# Designing a minibinder against an Arthrobacter DUF4262 domain-containing protein

Target sequence: MCDICNGMSVRQLKEKIRMNIARHGWHATLVENGPDTPAFGYTIGLTEQRQAEILVTGRSAGEMYRMLAELAHMILAHGDRLLATVSVKVGGRRVYLAPVEEPHDVLLYAAKLYGHRLRAVQAVWADDSGHLPWQQEIPDVLTQPLYGTPPGLTPLQE

Starting binder: MSELRLEHALMALDLLAEAVERGDPAEAVFYYEKYKRWYGGINLKARLYGREVSVDEAYRIFLASQ

Predicted complex (target, then binder):
């Protein structure tokens, strides 16, 4: 059952977010596919550790949550810096950290909390061969919509 | 899982209500359009000027203030 359907208010939602950040260092916001929007999810809280928030797109809620949790754990438990334009390994799969050009357009509540401090990277899954969506012969950017420009290291030149 | 769209929709509605209260027309339009595009079928209420309002009620109040 949904907490909001059971009477959760805006104040209770804000408190839930605050408590997750205080207790765990981060809160996951997940949005399933809609008619006019792809699925996406993002972290709220990593900015307090002077890190970028993490955005993911185009996967199931469970898949997106697990990716956000793994990356947040790397930051919070190990002190890793997850920099834009770097790849990391998550569960044996290459994940590229793309810069998010306009984080305020997508990470609405992180933008409210952090204002000008907000930075974000998008975690982009590579395929089984290690190729990012824009590196394939037939680019597959529709399955992982990007909220920024692909890097200049993109190998596809036509 | 089904709660996920509702949570972000509520966030967007709260942001709209706050923009209306502070008289920020660019933000009010931005959050209204975002809500209608992404969450238009979701009927939620948030507090605005001491009463509970829907997204359309909040936007009507905004338009009346222009």
């Amino acid at each position: 059952m949904c907490d909001i359907c059971n009477g959760m208010s805006v104040r209770q939602l804000k408190e839930k977010i605050r408590m997750n950040i205080a207790r765990h260092g981060w809160h996951a916001t997940l949005v399933e596919n809609g008619p006019d929007t792809p699925a996406f999810g993002y972290t709220i809280g990593l900015t307090e550790q002077r890190q970028a928030e993490i955005l993911v797109t185009g996967r199931s809620a469970g898949e997106m949550y697990r990716m956000l949790a793994e990356l947040a754990h790397m930051i919070l438990a190990h002190g890793d810096r997850l920099l834009a334009t770097v790849s990391v390994k998550v569960g044996g799969r290459r994940v590229y950290l793309a810069p998010v050009e306009e984080p305020h357009d997508v990470l609405l509540y992180a933008a409210k909390l952090y204002g000008h401090r907000l930075r974000a990277v998008q975690a982009v899954w590579a395929d089984d061969s290690g190729h990012l969506p824009w590196q394939q012969e037939i680019p597959d950017v529709l399955t992982q919509p990007l909220y920024g420009t692909p890097p200049g290291l993109t190998p596809l030149q036509e | 899982m089904s709660e996920l769209r509702l949570e972000h929709a509520l966030m967007a509605l709260d942001l709209l209500a706050e923009a209306v209260e502070r008289g920020d027309p660019a933000e009010a339009v931005f959050y209204y359009e975002k809500y209608k595009r992404w969450y238009g079928g979701i009927n939620l209420k948030a507090r605005l000027y001491g009463r509970e309002v829907s997204v359309d009620e909040a936007y009507r109040i905004f338009l009346a203030s222009q």

All structures and outcomes below were predicted computationally, and none was verified by experiment.

## Contacts along both binder helices

In trial 1, p.Glu3Val/p.Tyr39Trp sharply reduced predicted binding. The binder's Glu3, in helix 1, had hydrogen-bonded to the backbone of target Asp3, while its loop residue Tyr39 had rested against target Val31. The variant could not be placed reliably, so neither mutation could be singled out.

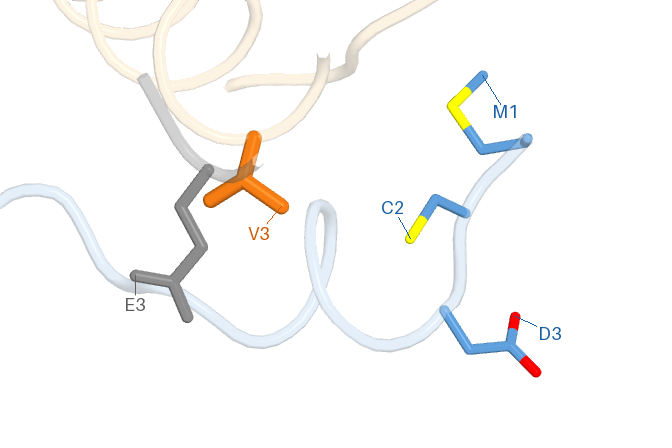
The p.Glu3Val site, with the old side chain gray, the new one orange, and target Met1, Cys2 and Asp3 blue. The close-ups each come from a single predicted structure, whose polar contacts are dashed; the text goes by what most predictions agree on, which may be fewer bonds.

For p.Lys34Gly, in trial 2, the prediction was much weaker binding. Lys34, in binder helix 2, had hydrogen-bonded to the backbone of target Asp105. Glycine has no side chain to offer and can loosen a helix, either of which may have mattered in this sequence.

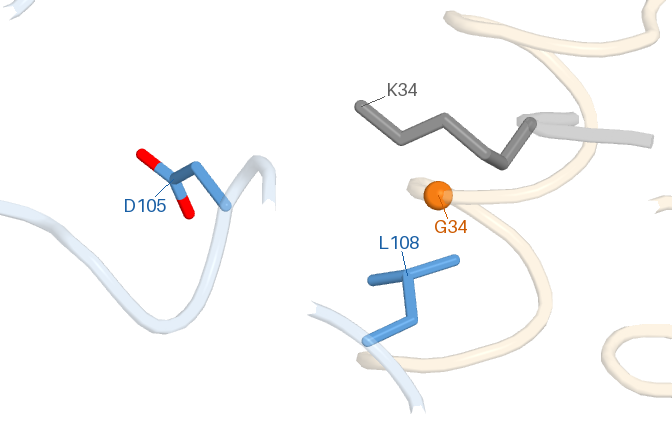
Mutation p.Lys34Gly beside target Asp105 and Leu108.

Trial 3, p.His8Phe/p.Trp38Ser, was classed as affinity-reducing in the model. Binder His8 had nestled among target Thr29, Val31, Phe40, Tyr42 and Leu108, hydrogen-bonding to Tyr42. Phenylalanine, lacking ring nitrogens, kept only the contacts with Val31 and Phe40. The small Ser38 also lost tryptophan's packing against target Thr37 and Phe40, so both mutations plausibly contributed.

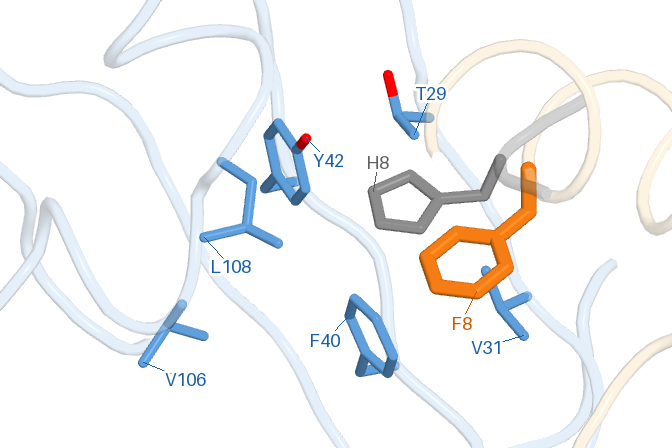
Mutation p.His8Phe among target Thr29, Val31, Phe40 and Tyr42.

What p.Arg5Lys/p.His8Lys did in trial 4 was greatly weaken predicted binding. Binder Arg5 had lain against target Glu32, and no dependable complex emerged after the change. A charged lysine may have been ill suited to the largely nonpolar surroundings of position 8.

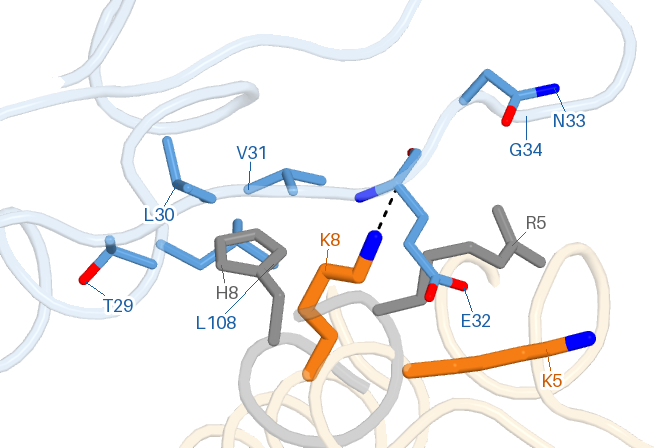
Mutations p.Arg5Lys/p.His8Lys near target Thr29, Val31 and Glu32.

The call for p.Glu3Gly/p.Arg5Tyr, in trial 5, was roughly unchanged predicted binding. Gly3 gave up the hydrogen bond to target Asp3 and only grazed target Cys2 and Cys5, whereas Tyr5 covered target Val31 as well as Glu32. Gains and losses may have cancelled. The starting binder remained the working design.

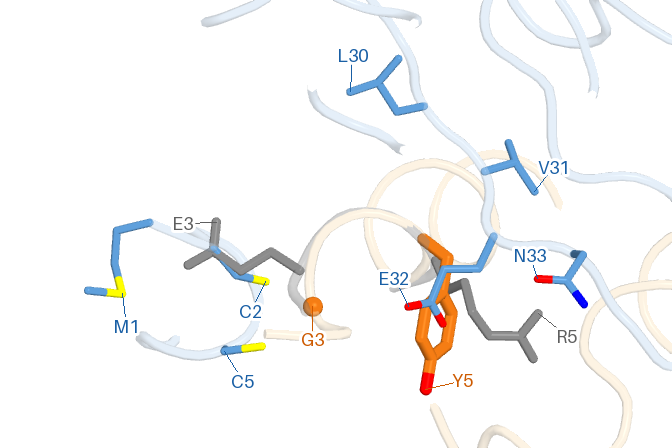
Mutations p.Glu3Gly/p.Arg5Tyr near target Cys2, Cys5, Val31 and Glu32.

In trial 6, p.Leu10Met/p.Tyr31Phe was predicted to be affinity-enhancing. Flexible Met10 kept leucine's contact with target Val10 and exchanged target Leu13 for Ile4, perhaps fitting that nonpolar patch better. Binder residue 31 only brushed target Leu108 before and after, although its contribution could not be separated. Both mutations entered the working design.

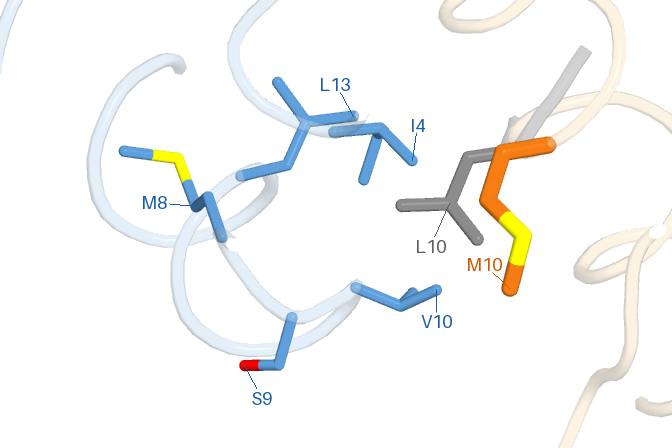
Mutation p.Leu10Met beside target Ile4, Val10 and Leu13.

Trial 7, p.Glu7Ile/p.Leu15Glu, cut predicted binding severely and gave no trustworthy placement. Binder Glu7 had touched target Leu13, and Leu15 had sat against target Leu108, Tyr109 and Lys112. Burying a carboxylate in place of that leucine was one likely cost.

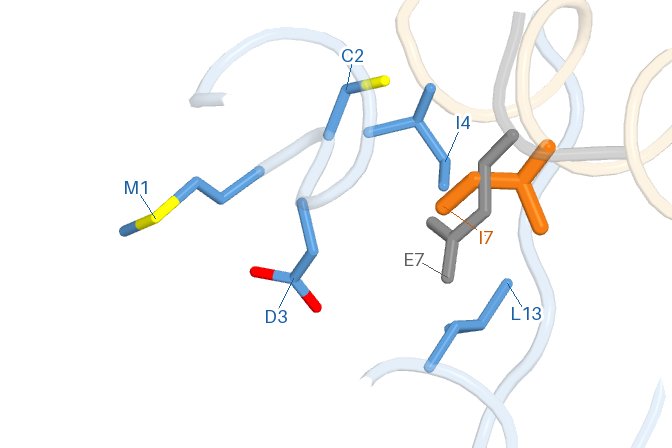
Mutation p.Glu7Ile, overlaid on the earlier pose, near target Asp3, Ile4 and Leu13.

For p.Leu4Arg/p.Lys34Ala, in trial 8, predicted binding was far lower. Binder Leu4 had packed against target Leu30 and Glu32, and Lys34 had reached target Asp105 and Leu108. Arginine may have fitted the leucine's site poorly, but no reliable structure was available to show it.

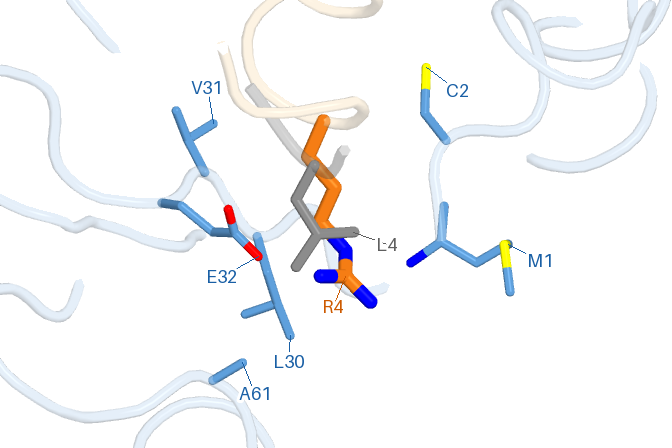
Mutation p.Leu4Arg near target Leu30, Val31 and Glu32.

## The amino-terminal end of helix 1

The mutation in trial 9, p.Glu3Pro, was classed as enhancing predicted affinity. Binder Glu3 by then had no stable contact, whereas proline packed against target Cys2. Binder Leu4 and Arg5 gained backbone hydrogen bonds to target Glu32, although some packing against target Thr29 was lost. Proline suits the first turn of a helix and may have steadied this end. It joined the working design.

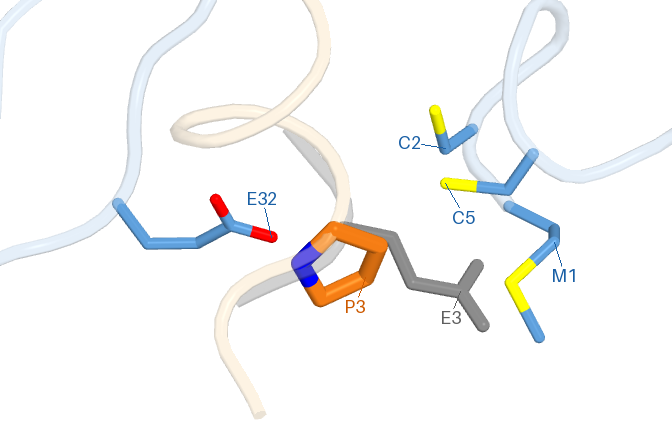
Mutation p.Glu3Pro beside target Met1, Cys2, Cys5 and Glu32.

What p.Leu6Glu/p.Glu7Phe did in trial 10 was lower predicted binding steeply, leaving the binder's position uncertain. Leu6 had made no lasting contact, but Glu7 had hydrogen-bonded to the backbone of target Asp3 and Ile4. A phenyl ring could not replace those bonds.

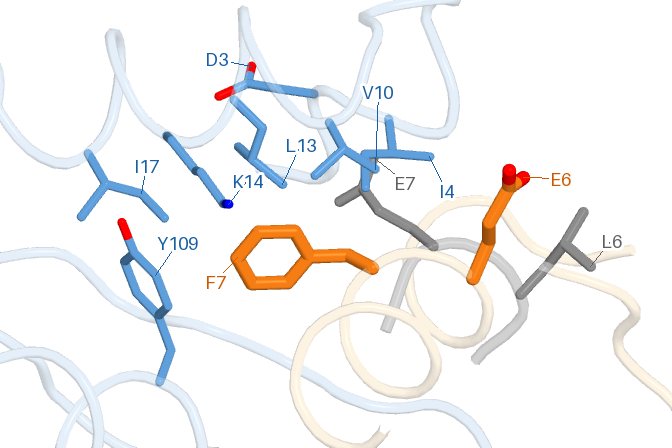
Mutations p.Leu6Glu/p.Glu7Phe near target Asp3, Ile4 and Leu13.

The prediction for p.Leu4Gln/p.Glu7Asn, in trial 11, was a large loss of binding, with no convincing complex. Glutamine made the side chain facing target Leu30 polar, while the shorter, neutral asparagine may have failed to reach the target backbone as Glu7 had.

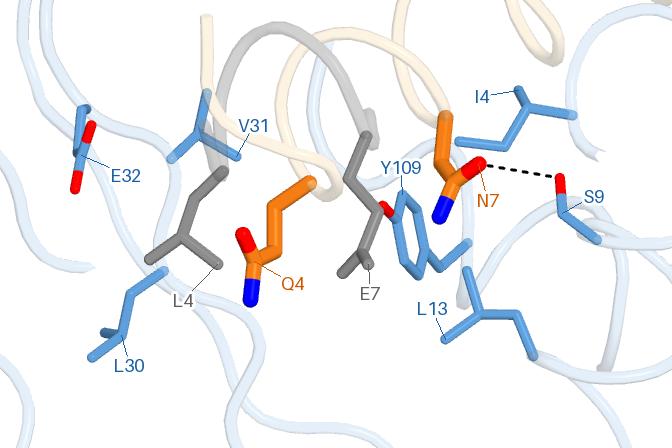
Mutations p.Leu4Gln/p.Glu7Asn near target Ile4, Leu13, Leu30 and Glu32.

Trial 12, p.Pro3Arg/p.Arg5Lys, was modelled as strongly affinity-reducing. It replaced both the proline against target Cys2 and the arginine lying along target Val31 and Gly34. The helix tip may have lost its fit, but the variant's placement was too uncertain to tell.

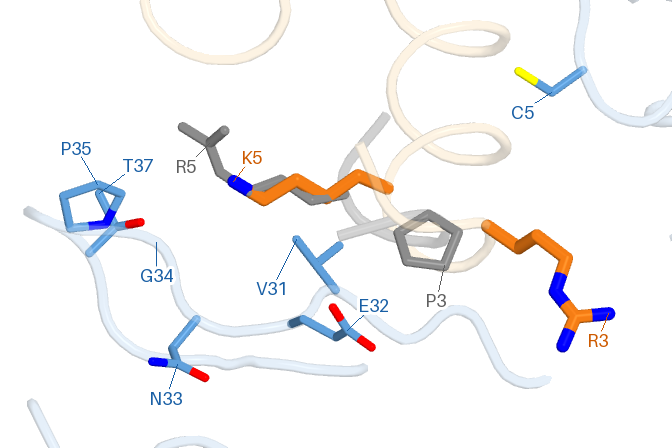
Mutations p.Pro3Arg/p.Arg5Lys near target Cys5, Val31, Glu32 and Gly34.

## The face of helix 1 and the adjoining helix

In trial 13, p.Asp14Glu/p.Lys34Gly greatly boosted predicted binding, and both mutations were carried forward. Glu14 stayed against target Val10 but lost aspartate's salt bridge to target Lys14. Gly34 left target Asp105 and only skimmed Leu108. Elsewhere, binder Phe30 gained target Ala111, while binder His8 regained target Thr29 but lost its bond to Tyr42.

These contacts did not readily explain the gain. Because p.Lys34Gly alone had fared badly in trial 2, its effect apparently depended on Glu14, the mutations adopted in between, or both.

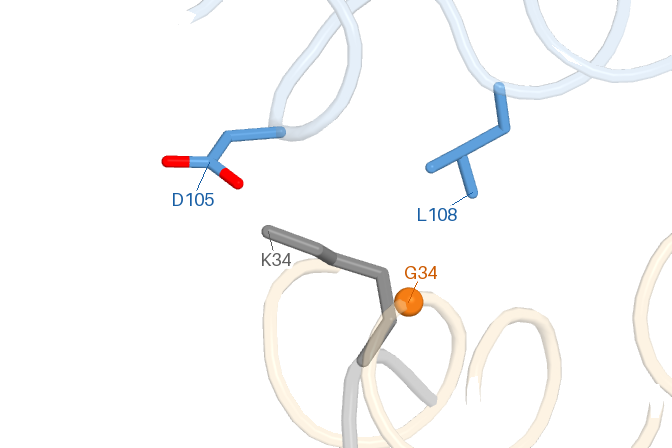
Mutation p.Lys34Gly with target Asp105 and Leu108.

For p.Met11Lys, in trial 14, the call was far weaker predicted binding, without a reliable arrangement of the chains. Binder Met11 had lain among target Leu13, Lys14 and Tyr109. Lysine probably brought a charge into nonpolar packing, next to another positive charge.

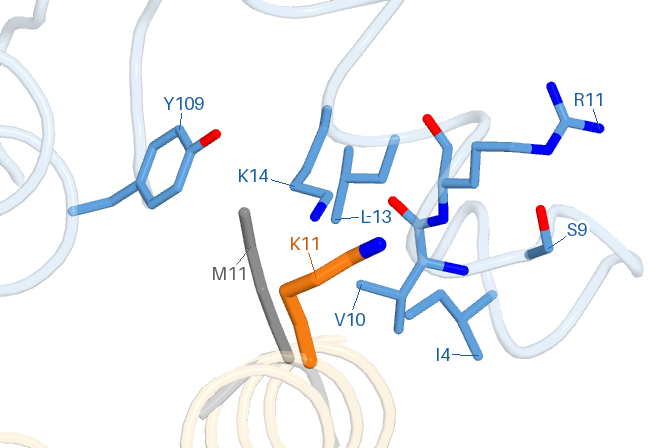
Mutation p.Met11Lys, overlaid on the earlier pose, near target Leu13, Lys14 and Tyr109.

Trial 15, p.Leu4Ile, was classed as sharply reducing computed affinity, and no credible complex was found. Leu4 had fitted against target Met1, Leu30 and Glu32. Isoleucine is similarly hydrophobic but branches nearer the backbone, which suggested that shape mattered here.

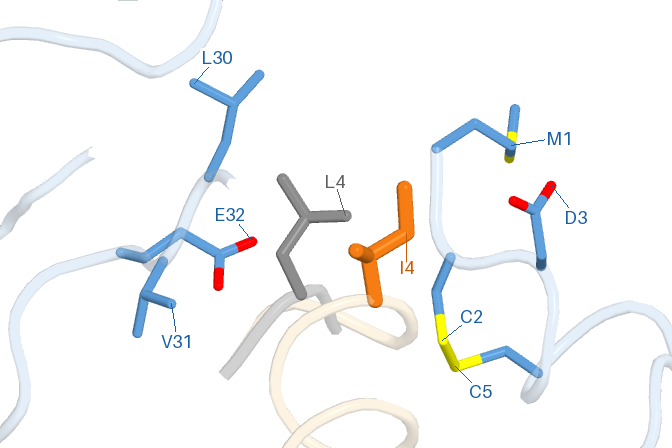
Mutation p.Leu4Ile, overlaid on the earlier pose, near target Met1, Leu30 and Glu32.

What p.Arg5His did in trial 16 was greatly reduce predicted binding, leaving the docking unresolved. Histidine may have been too short to follow arginine along target Val31 and Gly34. The larger tyrosine had been tolerated in trial 5, though in a different sequence.

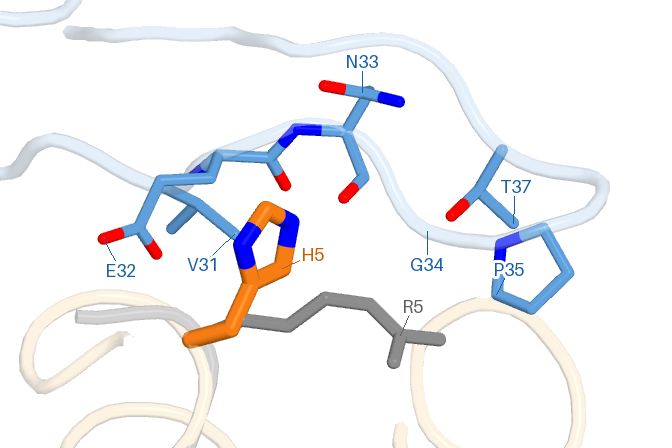
Mutation p.Arg5His, overlaid on the earlier pose, near target Val31, Glu32 and Gly34.

The prediction for p.Glu14Arg, in trial 17, was much poorer binding, again without a dependable placement. Glu14 had touched target Val10. Since aspartate at this position had paired with target Lys14, repulsion between arginine and that lysine was a reasonable inference.

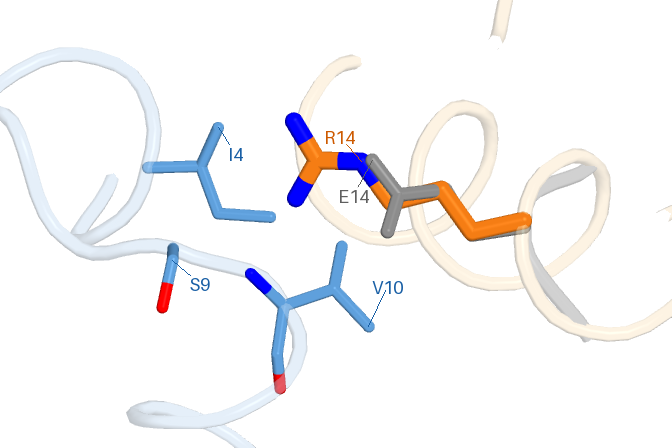
Mutation p.Glu14Arg, overlaid on the earlier pose, near target Ile4, Ser9 and Val10.

## The whole interface

The best design came from trial 13 and carried p.Glu3Pro/p.Leu10Met/p.Asp14Glu/p.Tyr31Phe/p.Lys34Gly. It was predicted to bind far better than the starting binder, through a confidently modelled interface.

Final binder: MSPLRLEHAMMALELLAEAVERGDPAEAVFFYEGYKRWYGGINLKARLYGREVSVDEAYRIFLASQ

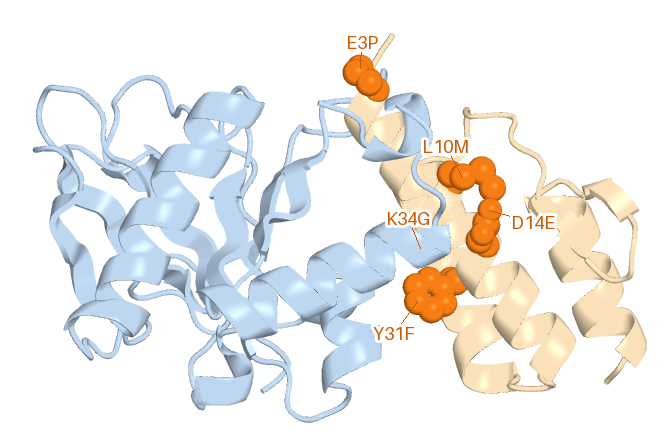
The final complex, with the target pale blue, the binder pale orange, and side chains that differ from the start as orange spheres.

At the tip of binder helix 1, the predictions favored Pro3 against target Cys2, with leucine at position 4 and a long side chain such as arginine at 5, both backbone-bonded to target Glu32. Further along, they favored Glu7 bonding to the target backbone, His8 against target Thr29 and Val31, nonpolar side chains at 10, 11 and 15, and an acidic one at 14. Several of these preferences rested only on paired mutations.

In helix 2, the favored design set aromatic Phe30 and Trp38 around target Leu108 and paired Arg37 with target Asp105. Glycine at binder position 34 was favored only alongside other changes. The predictions argued most directly against positive charge at 11 or 14, isoleucine at 4 and histidine at 5, and more tentatively against charge at 4, 8 or 15 or the loss of Glu7.